Ranking nanobody variants against the toxin CcdB

The target was CcdB, a bacterial toxin that poisons DNA gyrase. Its sequence was: MAKFDVYRQKSGGPFVLDCQADLLSDLNTRLVVPLLPIDRAPKPAARLNPIFEVEGARFVMVTQFAASVPIREIGEIVQSLGSEADAIGAALDMLIIGF

The site combined a hydrophobic patch of strands with the loops around it, and the starting nanobody was: EVQLVESGGGVVQPGGSLRLSCAASGFELDFYAMYWYRQAAGIERELIASIDMFGRKGYVKSVKGRFTISRDNSENTMYLQMNSLRAEDTGLYYCAKNERPMVGEELDPNPELDYWGQGTLVTVSS

On the target, the strands supplied Val16, Val32, Pro34, Leu36, Pro37, Ala67 and Val69, and the loops Gln9, Ser11 to Pro14, Arg40, Pro42 and Phe65. Numbering ran sequentially along each chain, not by an antibody scheme, and every mutation was in the binder. Every structure and binding verdict came from prediction, not measurement.

We began in CDR1 with p.Asp30Ser and p.Phe31Leu. Asp30 lay against target Gly12 and Gly13, hydrogen-bonding to the latter's backbone, while Phe31 covered target Gly13, Pro14 and Pro37. In summary, the predicted change was neutral, and the start remained the current lead. Ser30 lost the hydrogen bond and Leu31 met target Pro14 and Arg40, so a loss and a gain may have cancelled.

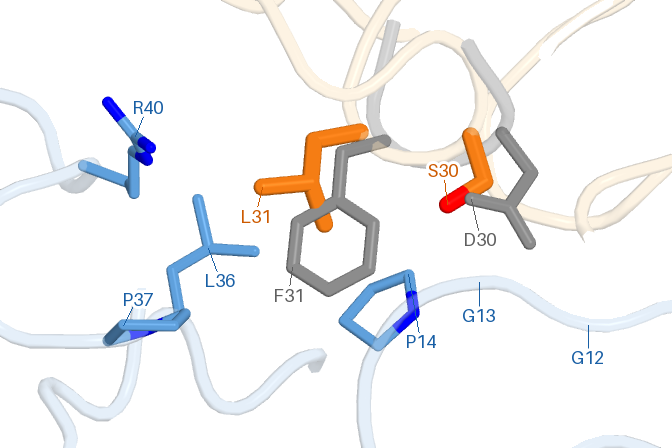
The mutations p.Phe31Leu and p.Asp30Ser, old side chains gray and new ones orange, with target Gly13, Pro14, Pro37 and Arg40 in blue. These views use one predicted model apiece and draw its polar contacts as dashes; only those that persist from model to model count as bonds in the text.

Next came p.Gly55Asn in CDR2 and p.Met102Thr in CDR3. Gly55 had no lasting contact, and Met102 grazed target Phe65. Modeling suggested that the binder gained affinity, and this variant became the current lead. Asn55 rested on target Ser11, while Thr102 still grazed the same phenylalanine. The added contact may have helped, but neither mutation was tested alone.

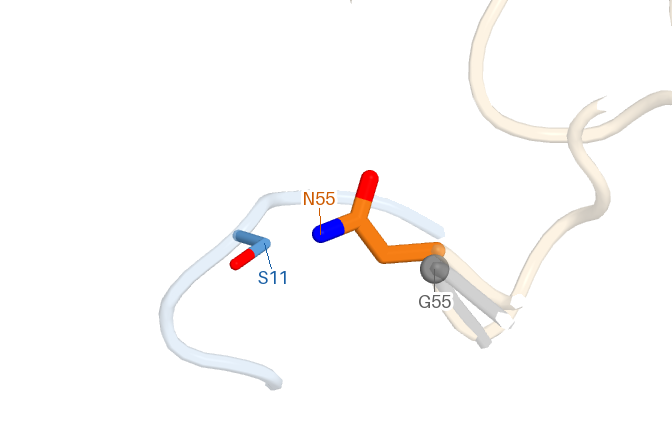
The mutation p.Gly55Asn beside target Ser11.

The mutation p.Phe31Arg replaced a ring lying on target Gly13, Pro14, Leu36 and Pro37. The predicted outcome for engagement was a large loss. No reliable bound structure emerged, plausibly because a charged side chain suited that nonpolar surface poorly.

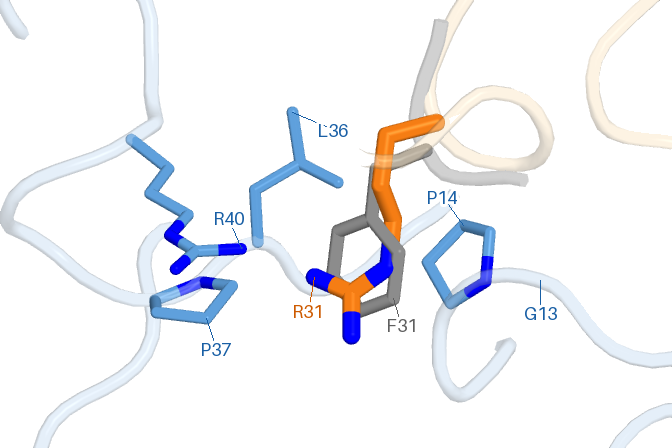
The mutation p.Phe31Arg near target Pro14, Leu36, Pro37 and Arg40.

In CDR2, p.Phe54Asn changed the residue seated on target Val16, Pro34, Ala67 and Val69. Afterwards, the binder was expected to hold on far more loosely than the current lead. It could not be placed with confidence; a small polar amide probably made a poor cover for those hydrophobic strands.

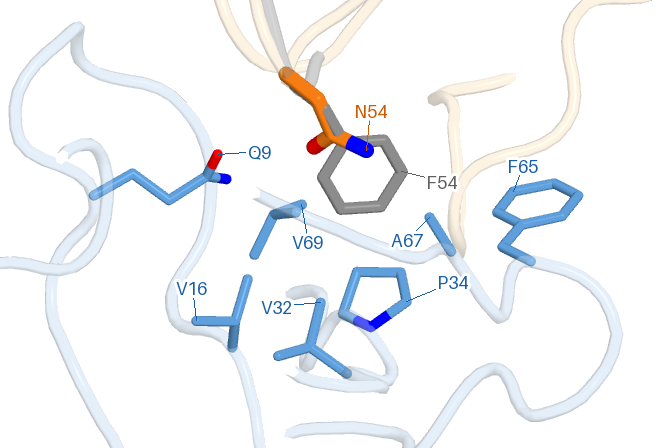
The p.Phe54Asn variant laid onto the earlier design's pose, with target Val16, Pro34, Ala67 and Val69.

Another variant built from the current lead combined p.Tyr32Ala, p.Phe54Val and p.Thr102Ala. Tyr32 had no stable contact, Phe54 covered the strand patch, and Thr102 brushed target Phe65. It was predicted to be much the weaker binder, and its position was unresolved. Valine may have been too short to replace the ring, though the other mutations could have contributed.

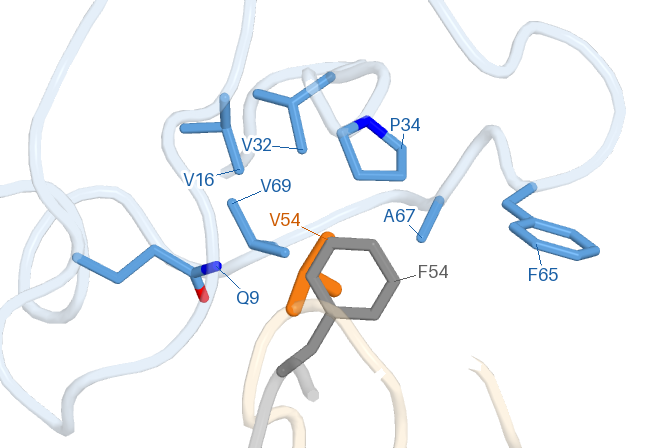
The mutation p.Phe54Val among target Val16, Pro34, Ala67 and Val69.

As for p.Thr102Leu, at the threonine that brushed target Phe65, the modeled binder bound more loosely. Leu102 reached target Pro42, but binder Val103 left target Phe65, and the binder's framework Arg71 lost its hydrogen bond to the backbone of target Ser11. The new contact apparently came at the expense of the fit elsewhere.

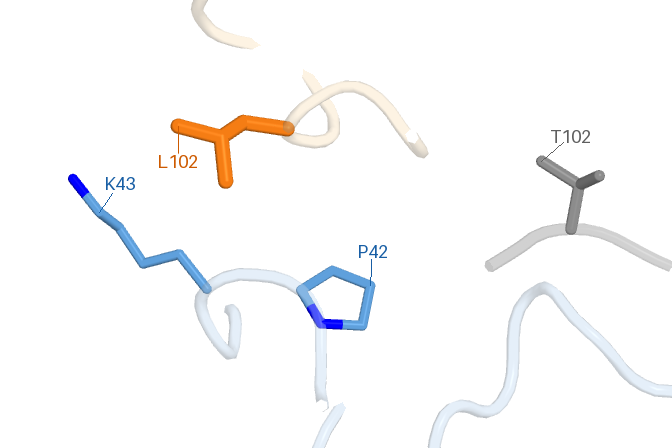
The mutation p.Thr102Leu near target Pro42 and Lys43, with the old binder laid onto the new pose.

Then came p.Asp30Thr with p.Met53Phe. Asp30 hydrogen-bonded to target Gly13, while Met53 nestled against target Pro14, Pro34 and Phe65, its backbone bonded to target Gln9. The prediction, in short, was a major setback, with no dependable complex. A rigid ring may not have fitted where flexible methionine did, although losing the aspartate could also have mattered.

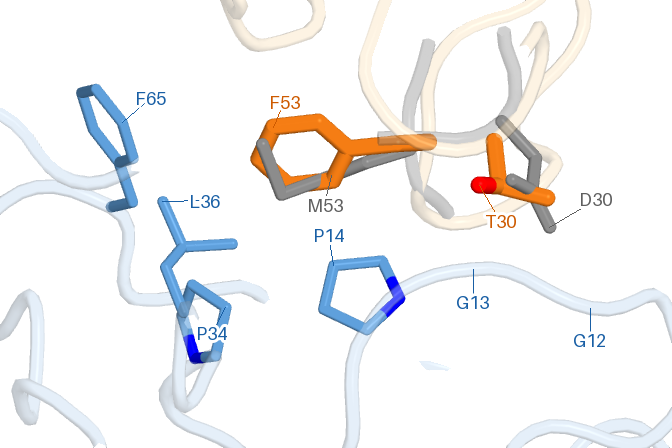
The mutations p.Met53Phe and p.Asp30Thr with target Gly13, Pro14, Pro34 and Phe65.

The combination p.Phe31Ser, p.Met53Ile and p.Phe54Leu altered residues that together spanned the target's nonpolar surface, from Pro37 and Pro14 to Pro34 and Val69. Modeling suggested that the binder lost much of its affinity, and no convincing arrangement was found. Removing both rings and branching the side chain between them probably spoiled the packing, but the blame could not be divided.

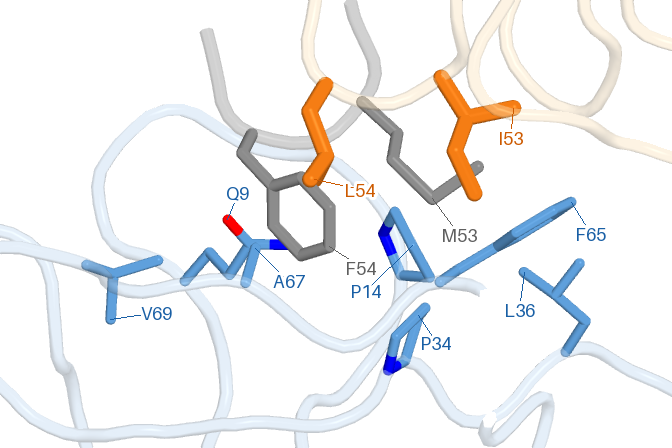
The mutations p.Phe54Leu and p.Met53Ile with target Pro14, Pro34, Phe65 and Val69.

The pair p.Phe54Trp and p.Thr102Ile changed the ring on the strand patch and the threonine beside target Phe65. The computed outcome for engagement was a heavy loss, leaving no trustworthy contacts to inspect. Tryptophan may have been too bulky, though isoleucine could have shared responsibility.

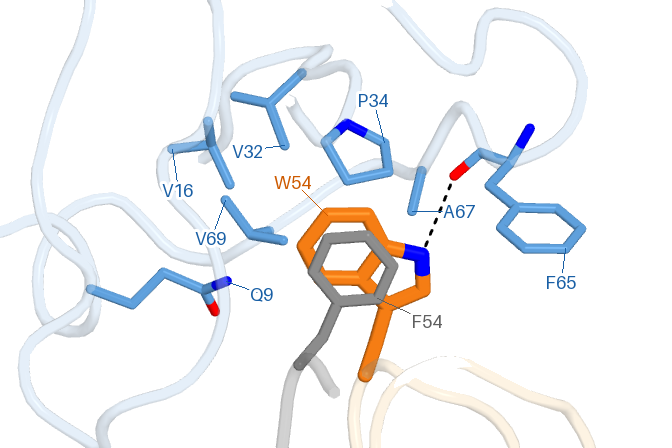
The mutation p.Phe54Trp among target Val16, Val32, Pro34 and Val69.

With p.Asn55Gln, the amide resting on target Ser11 grew by one carbon. The binder was then predicted to grip more loosely than the current lead. Gln55 kept that contact and added a hydrogen bond to the backbone of target Gly12, while binder Arg71 lost its bond to target Ser11. That may have been a poor trade, though the contacts alone did not settle it.

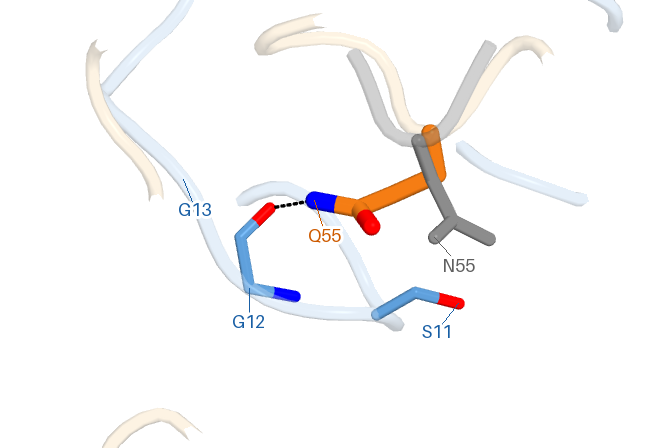
The mutation p.Asn55Gln beside target Ser11, Gly12 and Gly13.

A variant carrying p.Asp30Ser and p.Met53Leu was built from the current lead, where Asp30 bonded to target Gly13 and Met53 touched target Pro14, Pro34 and Phe65. It was by far the weaker binder in the prediction, with no settled placement. Since p.Asp30Ser had appeared in a neutral variant, suspicion fell on branched leucine, without proof.

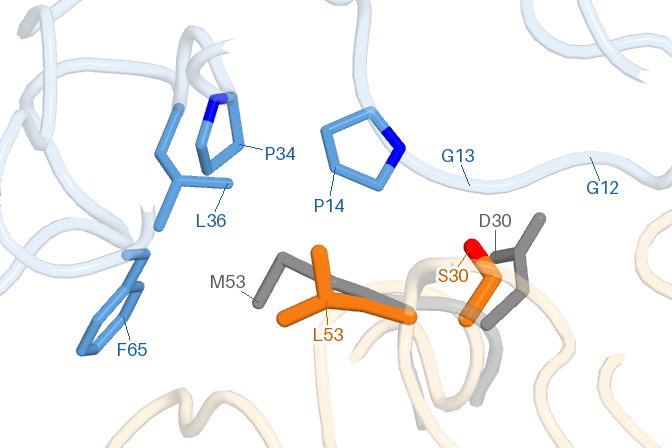
The mutations p.Met53Leu and p.Asp30Ser with target Gly13, Pro14, Pro34 and Phe65.

The mutations p.Met53Phe, p.Pro101Gly and p.Val103Ala involved that same methionine, a proline on target Leu36 and a valine on target Phe65. This binder was computed to bind far more loosely, and its binding geometry was uncertain. The ring may again have fitted badly, and trimming CDR3 probably removed nonpolar contact and loosened the loop.

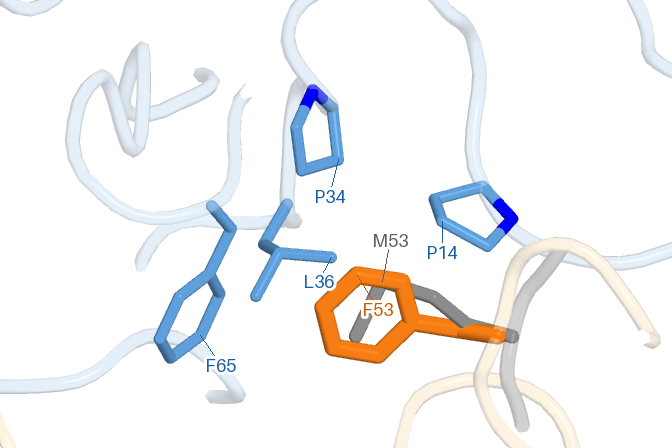
The mutation p.Met53Phe among target Pro14, Pro34, Leu36 and Phe65.

On its own, p.Phe31Leu replaced the ring over target Gly13, Pro14, Leu36 and Pro37. The predicted verdict was an improvement, making this the current lead. Leu31 contacted target Pro14, Pro37 and Arg40, and the backbone of binder Gly26 gained a hydrogen bond to that arginine, although binder Arg71 lost its bond to target Ser11. Leucine perhaps preserved nonpolar packing while letting CDR1 settle against the arginine. In hindsight, p.Asp30Ser may have masked this benefit earlier, albeit in a different background.

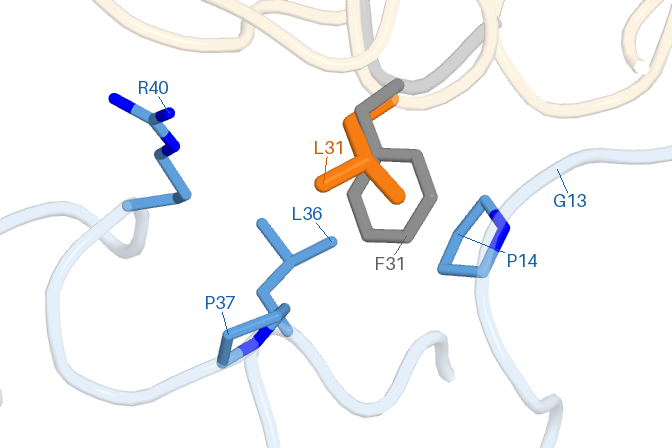
The mutation p.Phe31Leu with target Pro14, Pro37 and Arg40.

Next were p.Glu28Gln, p.Tyr32Phe and p.Phe54Tyr. Glu28 formed a salt bridge with target Arg40, which Tyr32 skimmed, and Phe54 occupied the strand patch. Modeling suggested a steep loss of affinity. Gln28 made no lasting contact, and Phe32 still skimmed the arginine. Tyr54 exchanged target Val16 for Val32 and hydrogen-bonded to the backbone of target Phe65. The missing salt bridge, a hydroxyl in hydrophobic surroundings, or both could have been responsible.

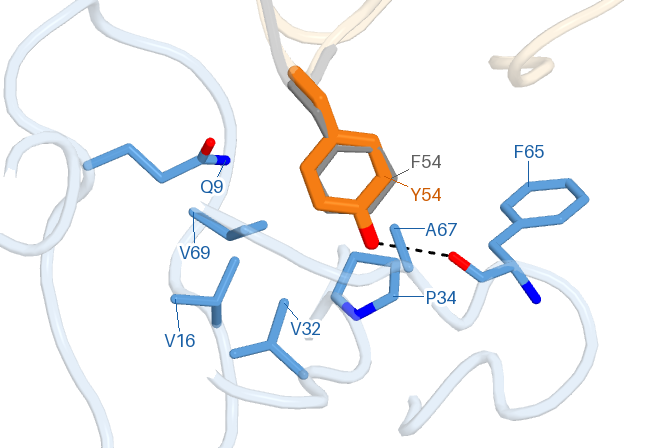
The mutation p.Phe54Tyr among target Val16, Val32, Pro34 and Phe65.

Another variant joined p.Asn55Tyr, p.Arg100Glu and p.Pro111Ile. Asn55 lay on target Ser11, Arg100 grazed target Asp39, Arg40 and Ala41, and Pro111 had no regular contact. The predicted outcome for engagement was an improvement, and this became the current lead. Tyr55 stayed on target Ser11, whose backbone regained its bond with binder Arg71. Glu100 brushed target Pro42, and Ile111 remained uninvolved. Broader packing by tyrosine or less repulsion near target Arg40 might have helped, but no mutation was isolated.

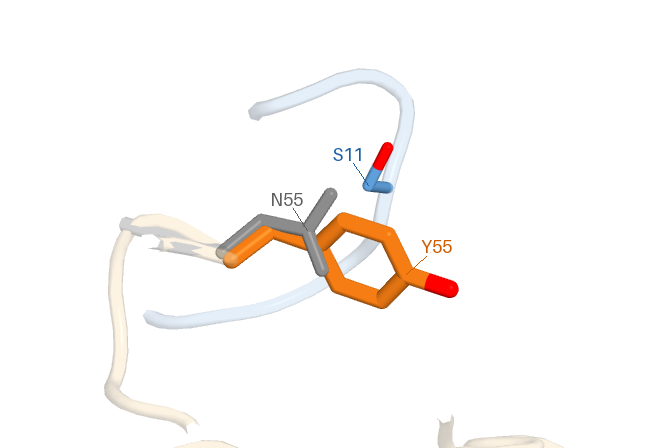
The mutation p.Asn55Tyr beside target Ser11.

The mutation p.Phe54Asp replaced the ring on target Val16, Pro34, Ala67 and Val69. The binder was then expected to hold on much more loosely than the current lead. No credible complex emerged, probably because burying a charge on that patch was costly.

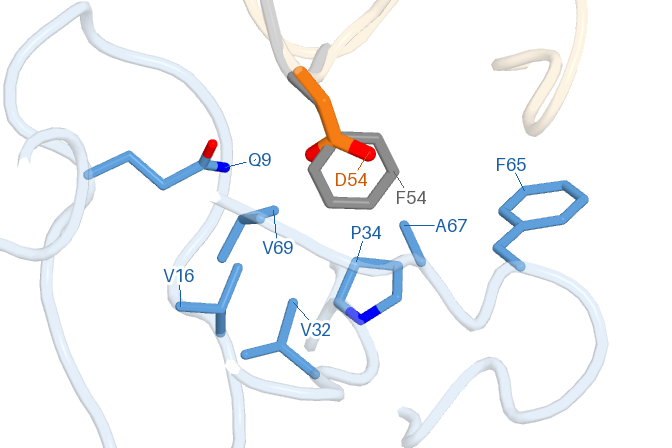
The p.Phe54Asp variant laid onto the earlier design's pose, with target Val16, Pro34, Ala67 and Val69.

The best design overall, predicted to bind far better than the start, differed from it by p.Phe31Leu, p.Gly55Tyr, p.Arg100Glu, p.Met102Thr and p.Pro111Ile. Its sequence was: EVQLVESGGGVVQPGGSLRLSCAASGFELDLYAMYWYRQAAGIERELIASIDMFYRKGYVKSVKGRFTISRDNSENTMYLQMNSLRAEDTGLYYCAKNEEPTVGEELDPNIELDYWGQGTLVTVSS

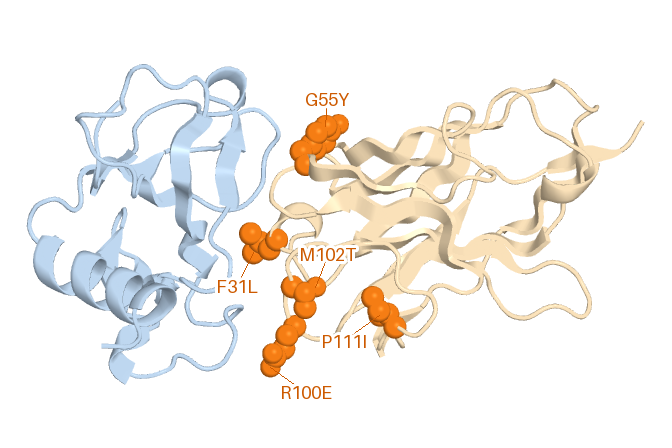
The whole final complex, target pale blue and binder pale orange, with side chains that differ from the start as orange spheres.

So what did this target want? The predictions favored a closely fitted hydrophobic center: binder Phe54 on the strand patch, flexible Met53 among target Pro14, Pro34 and Phe65, and nonpolar Leu31 by target Pro37. Binder Pro101 and Val103 extended that packing to target Leu36 and Phe65.

Around the center, the favored design met target Arg40 with acidic Glu28 and the Gly26 backbone. Binder Asp30, Arg71 and Asn73 hydrogen-bonded to the backbone of the target's Ser11 to Gly13 loop, with binder Tyr55 lying alongside.

The predictions argued against arginine at binder position 31, asparagine or aspartate at 54, glutamine at 55 and leucine at 102. Every variant that replaced Met53 or Phe54 fared far worse, even with hydrophobic substitutes, although most carried other mutations too. They favored keeping that pair intact, and judging any new contact by what happened across the rest of the interface.